The target is a DUF1654 domain-containing protein from Pseudomonas: MPSPAFTTSKPSSSYESAGRRLQALIAAPSVQKVQAVTVARLDHESPEDWQRLLDEIGETSGVRVETLEGGTVRIGWREYCDA

The starting design is a 94-residue minibinder: SKKNIKNTLKLLLFLMKRFSNEERLIFRSEKGRIEIERVSDKTLRVILRDKKGKERVYELDYNDENVVEKLARIMEDFMREVGDYDFYLSLEPQ

Predicted complex (target, then binder):
Amino acid sequence: MPSPAFTTSKPSSSYESAGRRLQALIAAPSVQKVQAVTVARLDHESPEDWQRLLDEIGETSGVRVETLEGGTVRIGWREYCDA
Amino acid sequence: SKKNIKNTLKLLLFLMKRFSNEERLIFRSEKGRIEIERVSDKTLRVILRDKKGKERVYELDYNDENVVEKLARIMEDFMREVGDYDFYLSLEPQ
Repeated sequence: MPSPAFTTSKPSSSYESAGRRLQALIAAPSVQKVQAVTVARLDHESPEDWQRLLDEIGETSGVRVETLEGGTVRIGWREYCDA
Repeated sequence: SKKNIKNTLKLLLFLMKRFSNEERLIFRSEKGRIEIERVSDKTLRVILRDKKGKERVYELDYNDENVVEKLARIMEDFMREVGDYDFYLSLEPQ
């Protein structure tokens, strides 16, 4: 519900908003079980900030980022080798 | 073969660093609880609590290039001690 007229509303940084959303998705039980999540950019998240976030995540060793058709992204961090 | 928590920790600590100290990572099971919080720019506090209420506390250097390995070892040793690897993550505000 919107705040009363005396409060101001500031848009969150698109980058920060996307990062917090991804953090929450990663915490979901089903995602934790599989250690992968498929996610798409939301309309209010700028493509530049979204891509920057994904690039930085992909620099983390052991984390794979795959862009799918339609702009959906699969992020996976499950280790399958050495089993 | 067993899932490795190291990559989960790498991703979570990366995100935690970007969003400051506003959230705690809490791994829960029926046998115990692991809390991870950033208490300063340089310090992670790890709190292990078993179902009997016994608590252990570790502090790790968040900027140590081996922090993920050290954290993973602490967590894995605790999971083995309590006999349960089915811990689930939640995020809680500090």

The site is largely helical. The binder's first helix runs from the target's Trp77 and Glu79, past its Ile26 and Ile57, to its Glu16 and Gly19. The binder's fifth strand lies against target Gln23, Ala27, Pro29 and Gln32. All structures and binding outcomes here are computed predictions, not measurements. Substitutions are always in the binder, and each trial is compared with the running best, initially the starting design.

Q: In the binder's first helix, Lys3 touches target Gln35, Leu15 target Gln23, and Phe19 target Glu16 and Gly19. Are Lys3→Arg, Leu15→Ala and Phe19→Lys, with Glu23→Asp outside the interface, likely to strengthen binding?

A: No, predicted binding is far weaker, and the binder cannot be placed reliably on the target. Losing two hydrophobic side chains is a plausible cause.

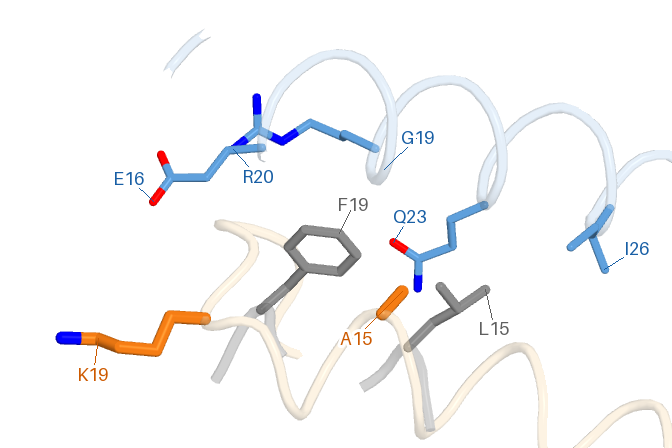
Phe19→Lys and Leu15→Ala, with old side chains gray, new ones orange, and target residues including Glu16, Gly19 and Gln23 blue. These views use one predicted model apiece and draw its polar contacts as dashes; only those that persist from model to model count as bonds in the text.

Q: Binder Lys10, in the first helix, rests on target Thr60 and hydrogen-bonds to target Ser61. Is this binder improved by Lys10→Arg, plus Arg24→Lys and Arg49→Glu at non-contacting strand positions?

A: It appears not; the prediction hardly changes. Arg10 leans on target Ser61 without the hydrogen bonds, suggesting they are dispensable.

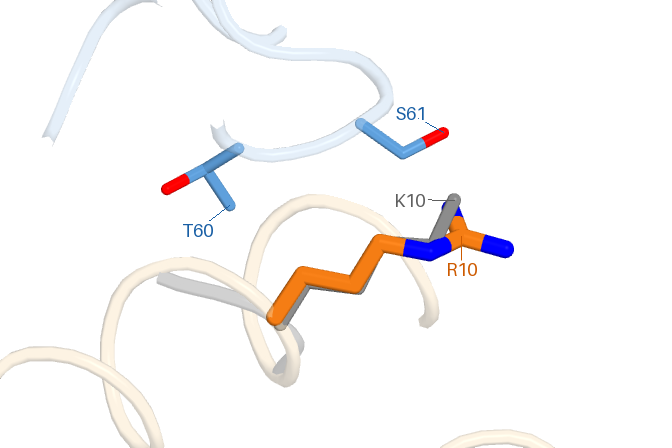
Lys10→Arg beside target Thr60 and Ser61.

Q: Binder Leu15 touches target Gln23, and Tyr88, in the fifth strand, meets target Pro29. Do Leu15→Phe and Tyr88→Val weaken the interaction?

A: No, the modelled interaction tightens greatly, and this becomes the running best. Phe15 lies against target Gly19, Leu22, Gln23 and Ile26, while Val88 still meets target Pro29. The ring probably fills space that the tiny glycine leaves on the target helix, though either substitution could contribute.

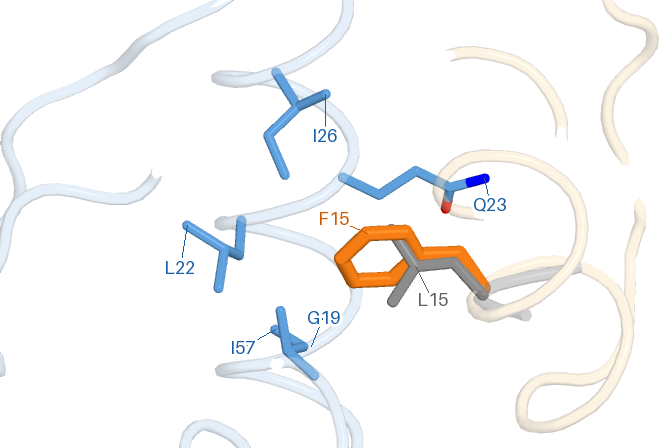
Leu15→Phe with target Gly19, Leu22, Gln23, Ile26 and Ile57.

Q: Binder Phe15 now covers that patch, and Leu89, in the fifth strand, touches target Ala27 and Gln32. Are Phe15→Val and Leu89→Val likely to strengthen binding?

A: No, they are predicted to weaken it greatly. Val15 reaches only target Gln23, whereas Val89 keeps its partners and adds a backbone hydrogen bond to target Gln32. The missing ring is therefore the likelier cause.

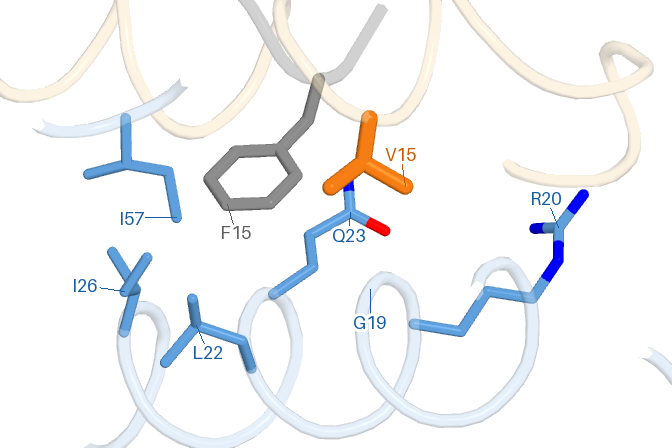
Phe15→Val with target Gly19, Leu22, Gln23 and Ile26.

Q: Binder Lys10 contacts target Thr60 and Ser61. Is this binder improved by Lys10→Arg, together with Asn21→Glu and Tyr62→Phe at loop positions that lack lasting contacts?

A: It appears so; predicted binding improves, and all three carry forward. Arg10 rests on target Ser61, binder Phe15 gains target Ile57, and binder Phe19 gains target Leu53 and a backbone hydrogen bond to target Arg20. Lys10→Arg belongs to an earlier neutral trial, so the loop changes may help indirectly.

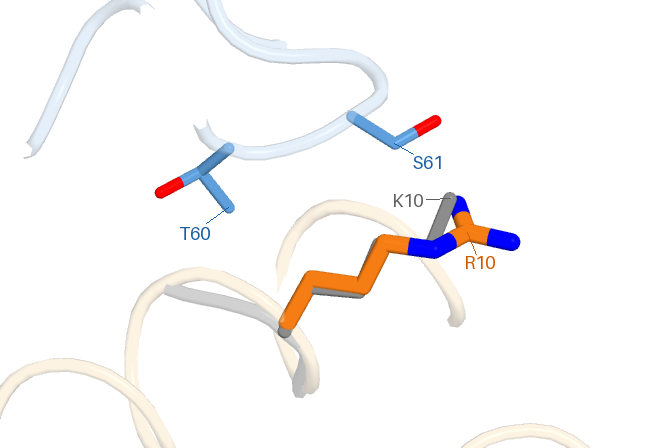
Lys10→Arg next to target Thr60 and Ser61.

Q: In the running best, neither loop residue Glu22 nor strand residue Val88 holds a steady contact. Do Glu22→Lys and Val88→Glu weaken the interaction?

A: No, the computed interaction is essentially unaffected, and neither is kept. Glu88 reaches target Pro29, apparently at an edge that tolerates charge.

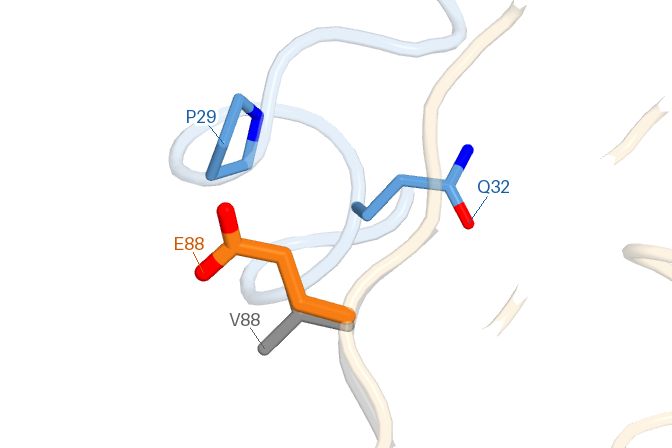
Val88→Glu with target Pro29 and Gln32.

Q: Binder Arg18, in the first helix, forms a salt bridge with target Glu56, and loop residue Ser20 grazes target Arg20. Are Arg18→Asn and Ser20→Tyr likely to strengthen binding?

A: No, they are expected to weaken it. Asn18 only brushes target Tyr15, and Tyr20 finds no lasting partner. The lost salt bridge may be responsible, despite a new one between binder Glu21 and target Arg20.

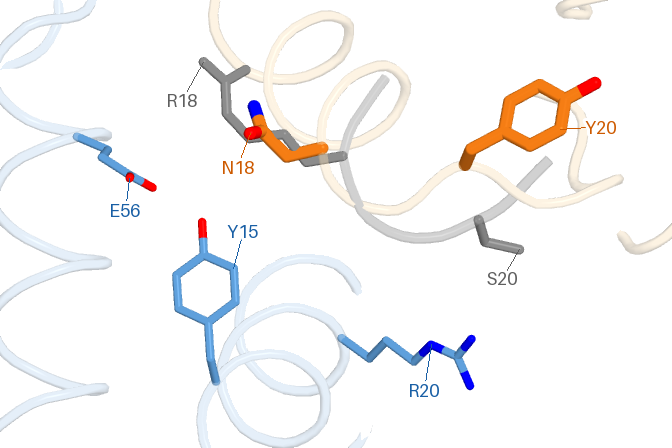
Arg18→Asn and Ser20→Tyr with target Tyr15, Arg20 and Glu56.

Q: Binder Ser20 grazes target Arg20, while the binder's Ile5 (first helix), Glu35 (second strand) and Tyr85 (a loop) make no stable contact. Is this binder improved by Ile5→Phe, Ser20→Gly, Glu35→Thr and Tyr85→Phe?

A: It appears so; the prediction is better, and all four enter the running best. Gly20 skims target Gln23 and binder Leu91 gains target Ala24, but hydrogen bonds to target Gly62 and Arg20 disappear. These contacts do not clearly explain the gain.

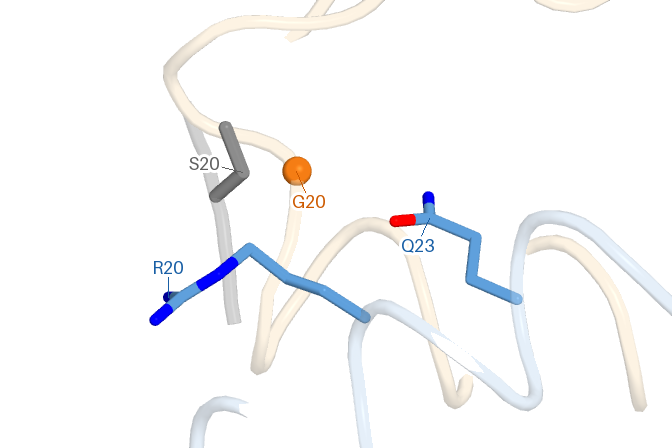
Ser20→Gly with target Arg20 and Gln23.

Q: On the binder's first helix, Arg10 touches target Ser61, and Phe14 covers target Leu53, Glu56 and Ile57. Do Arg10→Thr and Phe14→His weaken the interaction?

A: Yes, the modelled interaction weakens sharply. Thr10 meets target Thr60, and His14 retains only target Glu56. A smaller, more polar ring probably suits the target's leucine and isoleucine poorly, though Thr10 may share the blame.

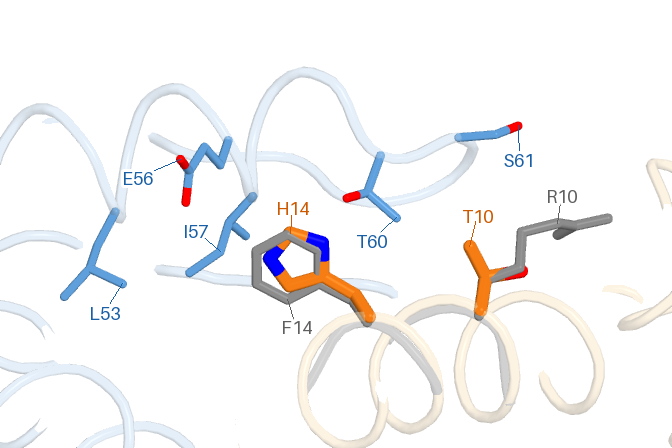
Phe14→His and Arg10→Thr with target Leu53, Glu56, Ile57, Thr60 and Ser61.

Q: Binder Arg10 meets target Ser61, Phe19 sits against target Tyr15, Glu16, Gly19 and Leu53, and Leu89 touches target Ala27 and Gln32. Are Arg10→Lys, Phe19→Pro and Leu89→Val likely to strengthen binding?

A: No, predicted binding falls steeply. Lys10 regains its hydrogen bonds and Val89 keeps its partners, but Pro19 holds no contact. Proline removes the ring and may distort the helix end, which new salt bridges to target Glu16 and Glu56 seemingly cannot offset.

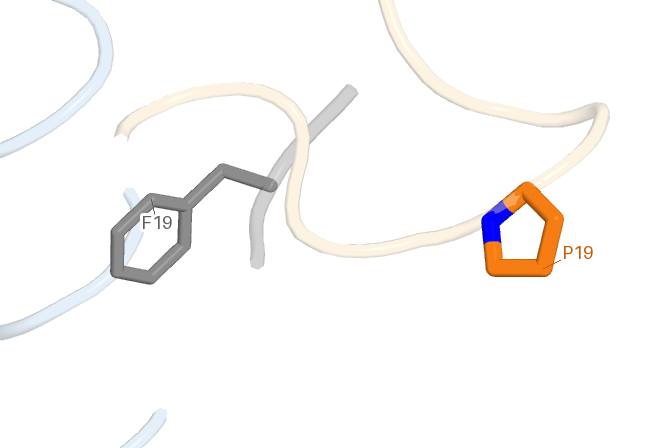
Phe19→Pro, with the old binder laid onto the new pose and no target residue near enough to draw.

Q: Binder Phe14 and Phe15 cover the hydrophobic surface around target Ile57, and neighbouring Met16 grazes target Gln23. Is this binder improved by Phe14→Ile, Phe15→Leu and Met16→Glu, plus Lys51→Glu at a non-contacting loop position?

A: It appears not; computed binding is much worse. Ile14 merely brushes target Thr60, and Leu15 keeps only target Gln23 and Ile26. Glu16 hydrogen-bonds to target Gln23, probably poor compensation for the lost aromatic packing.

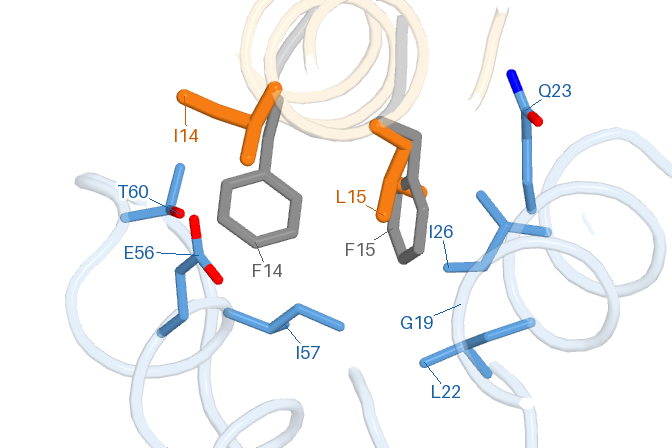
Phe15→Leu and Phe14→Ile with target Gln23, Ile26, Ile57 and Thr60.

Q: Binder Lys3 now rests on target Glu79, while Arg24, in the binder's first strand, has no steady partner on the target. Do Lys3→Glu and Arg24→Pro weaken the interaction?

A: Yes, the predicted interaction weakens. Neither new residue holds a contact, and binder Leu91 loses target Ala24. Glu3 may be repelled by the target's glutamate, or proline may disturb the strand's backbone hydrogen bonding.

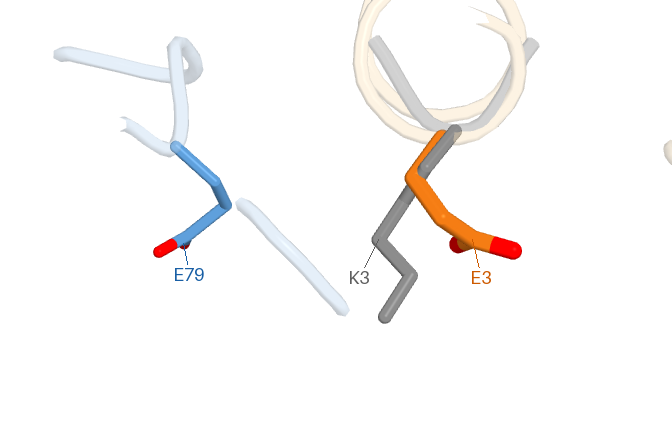
Lys3→Glu with target Glu79.

Q: Binder Lys51 and Val88 both lack lasting contacts. Are Lys51→Glu and Val88→Glu likely to strengthen binding?

A: No, they are predicted to be about neutral, and the running best stands. Glu88 just skims target Pro29, again suggesting a tolerant position.

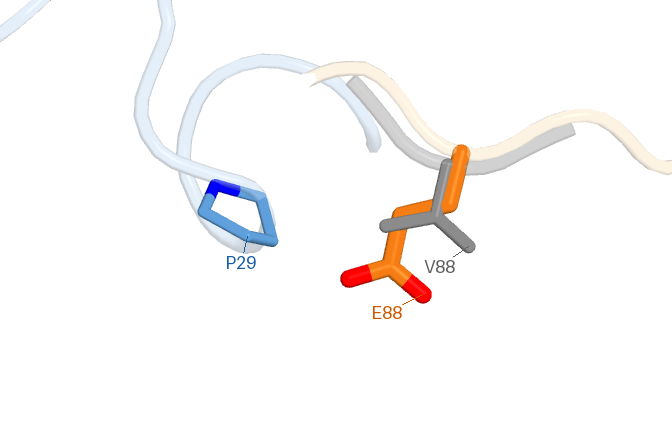
Val88→Glu near target Pro29.

Q: Binder Phe19 sits against target Tyr15, Glu16, Gly19 and Leu53, while binder Val88 has no firm contact. Is this binder improved by Phe19→Ser and Val88→Phe?

A: It appears not; modelled binding worsens greatly. Ser19 loses the whole patch, while Phe88 reaches target Pro29. A ring at the edge apparently cannot replace the one on the helix.

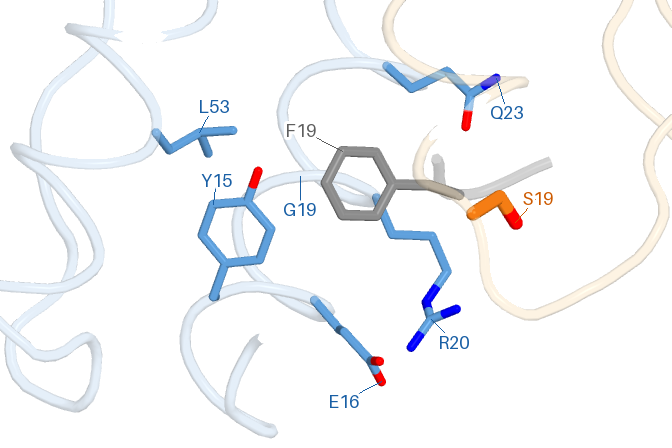
Phe19→Ser with target Tyr15, Glu16, Gly19 and Leu53.

Q: Binder Phe19 occupies that same patch, and Gly20, in the following loop, brushes target Gln23. Do Phe19→Thr and Gly20→Ser weaken the interaction?

A: Yes, the computed interaction is far weaker. Thr19 trades the ring's packing for a hydrogen bond to target Gln23, which Ser20 also grazes. Earlier running bests carry Ser20, so the small, polar threonine is the stronger suspect.

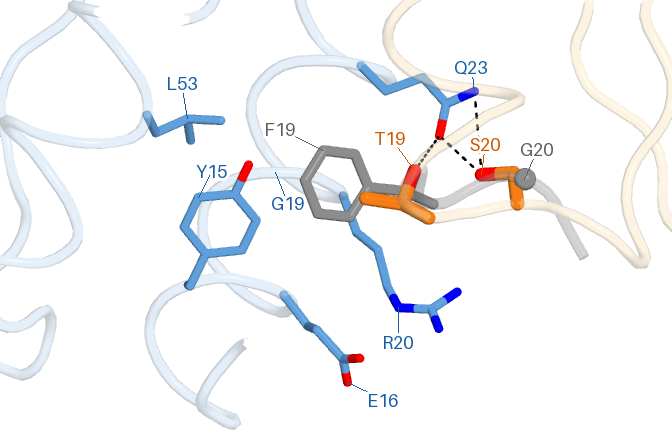
Phe19→Thr and Gly20→Ser with target Tyr15, Gly19, Gln23 and Leu53.

Q: Binder Phe19 reaches from target Glu16 and Gly19 to target Tyr15 and Leu53, and binder Glu23, in the first strand, skims target Gln23. Are Phe19→Leu and Glu23→Gly likely to strengthen binding?

A: No, a large loss is predicted. Leu19 touches target Glu16, Gly19 and Arg20 but misses target Tyr15 and Leu53, and Gly23 holds no contact. Hydrophobicity alone seems insufficient at position 19, although glycine may also loosen the strand.

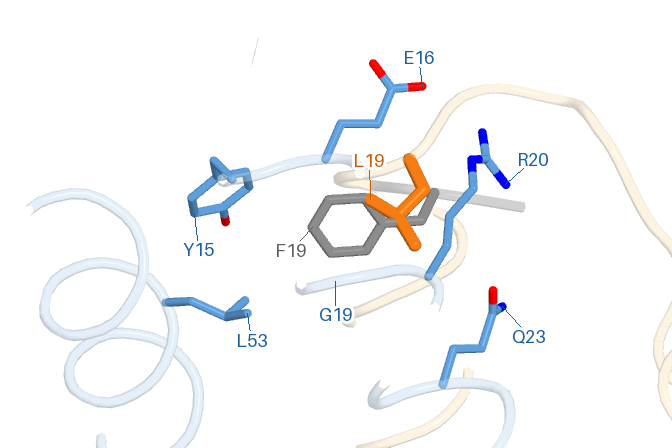
Phe19→Leu with target Tyr15, Glu16, Gly19, Arg20 and Leu53.

Q: Binder Thr8, in the first helix, hydrogen-bonds to target Gln35 and Trp77. Phe15 fills the patch around target Leu22, and Leu91, in the fifth strand, touches target Gln23 and Ala24. Is this binder improved by Thr8→Phe, Phe15→Gln and Leu91→Asn?

A: It appears not; predicted binding is far worse. Phe8 lies against target Ile26, Gln32 and Trp77 but cannot make threonine's hydrogen bonds. Gln15 keeps target Gln23 and hydrogen-bonds to the backbone of target Gly19, while Asn91 only grazes target Ala24 and Ala27. Lost hydrogen bonds and thinner hydrophobic packing could both contribute.

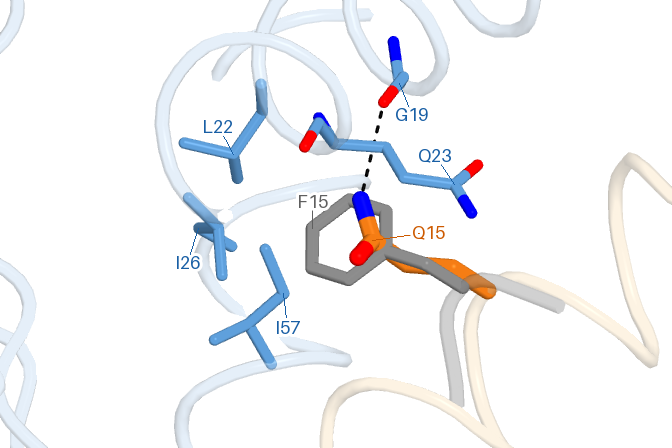
Phe15→Gln with target Gly19, Leu22, Gln23, Ile26 and Ile57.

Q: Binder Leu11 nestles against target Ile26, Val63 and Trp77, Phe15 and Phe19 pack around target Gly19, and Leu89 meets target Ala27 and Gln32. Do Leu11→Val, Phe15→Leu, Phe19→Ile and Leu89→Val weaken the interaction?

A: Yes, the modelled interaction weakens greatly. Val11 loses target Trp77, Leu15 loses target Gly19, Ile26 and Ile57, and Ile19 loses target Tyr15 and Leu53. Only Val89 keeps its partners. All remain hydrophobic, so size and shape probably matter.

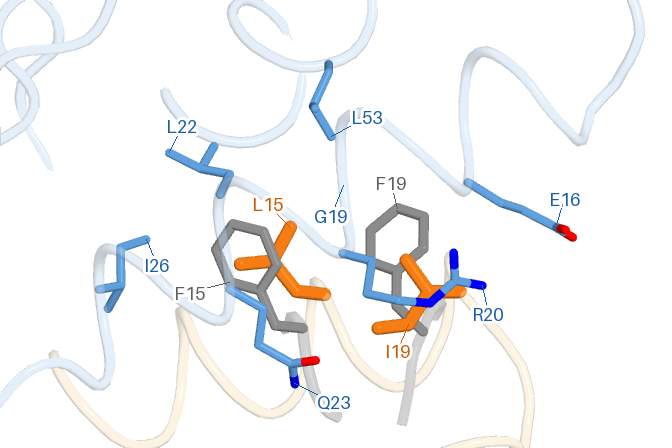
Phe15→Leu and Phe19→Ile with target Glu16, Gly19, Leu22, Ile26 and Leu53.

The best design overall comes from the eighth trial: SKKNFKNTLRLLLFFMKRFGEEERLIFRSEKGRITIERVSDKTLRVILRDKKGKERVYELDFNDENVVEKLARIMEDFMREVGDFDFVLSLEPQ

It carries Ile5→Phe, Lys10→Arg, Leu15→Phe, Ser20→Gly, Asn21→Glu, Glu35→Thr, Tyr62→Phe, Tyr85→Phe and Tyr88→Val. Its interface is modelled with confidence, and its predicted binding is far better than the starting design's.

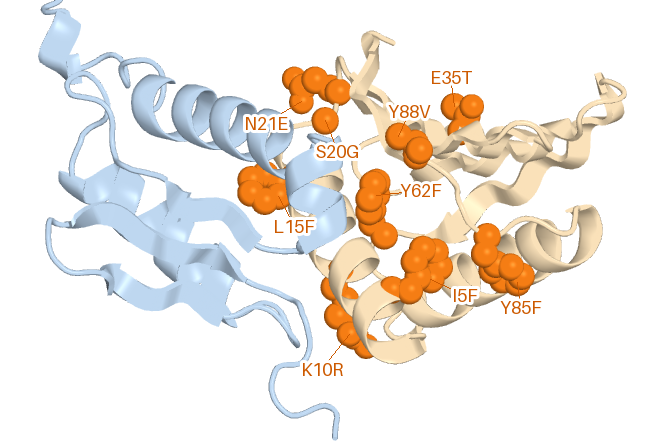
The final complex, with the target pale blue, the binder pale orange, and side chains that differ from the start as orange spheres.

For this target, the predictions favor a binder helix with phenylalanines at positions 14, 15 and 19. Phe14 covers target Leu53, Glu56 and Ile57; Phe15 covers target Gly19, Leu22, Gln23, Ile26 and Ile57; and Phe19 covers target Tyr15, Glu16, Gly19 and Leu53. Binder Leu11 extends this hydrophobic face to target Trp77, where binder Asn7 and Thr8 supply hydrogen bonds. The binder's Leu89 and Leu91 add packing from the fifth strand. Positive side chains at binder positions 3 and 18, near target Glu79 and Glu56, seem worth keeping, while position 88 tolerates valine or glutamate.

Because every trial combines substitutions, these individual roles remain inferences. Still, every trial that replaces one of the three rings with a smaller, aliphatic or polar side chain is predicted to bind far worse, even when new hydrogen bonds or salt bridges form. The predictions favor keeping that aromatic face intact and seeking gains around it.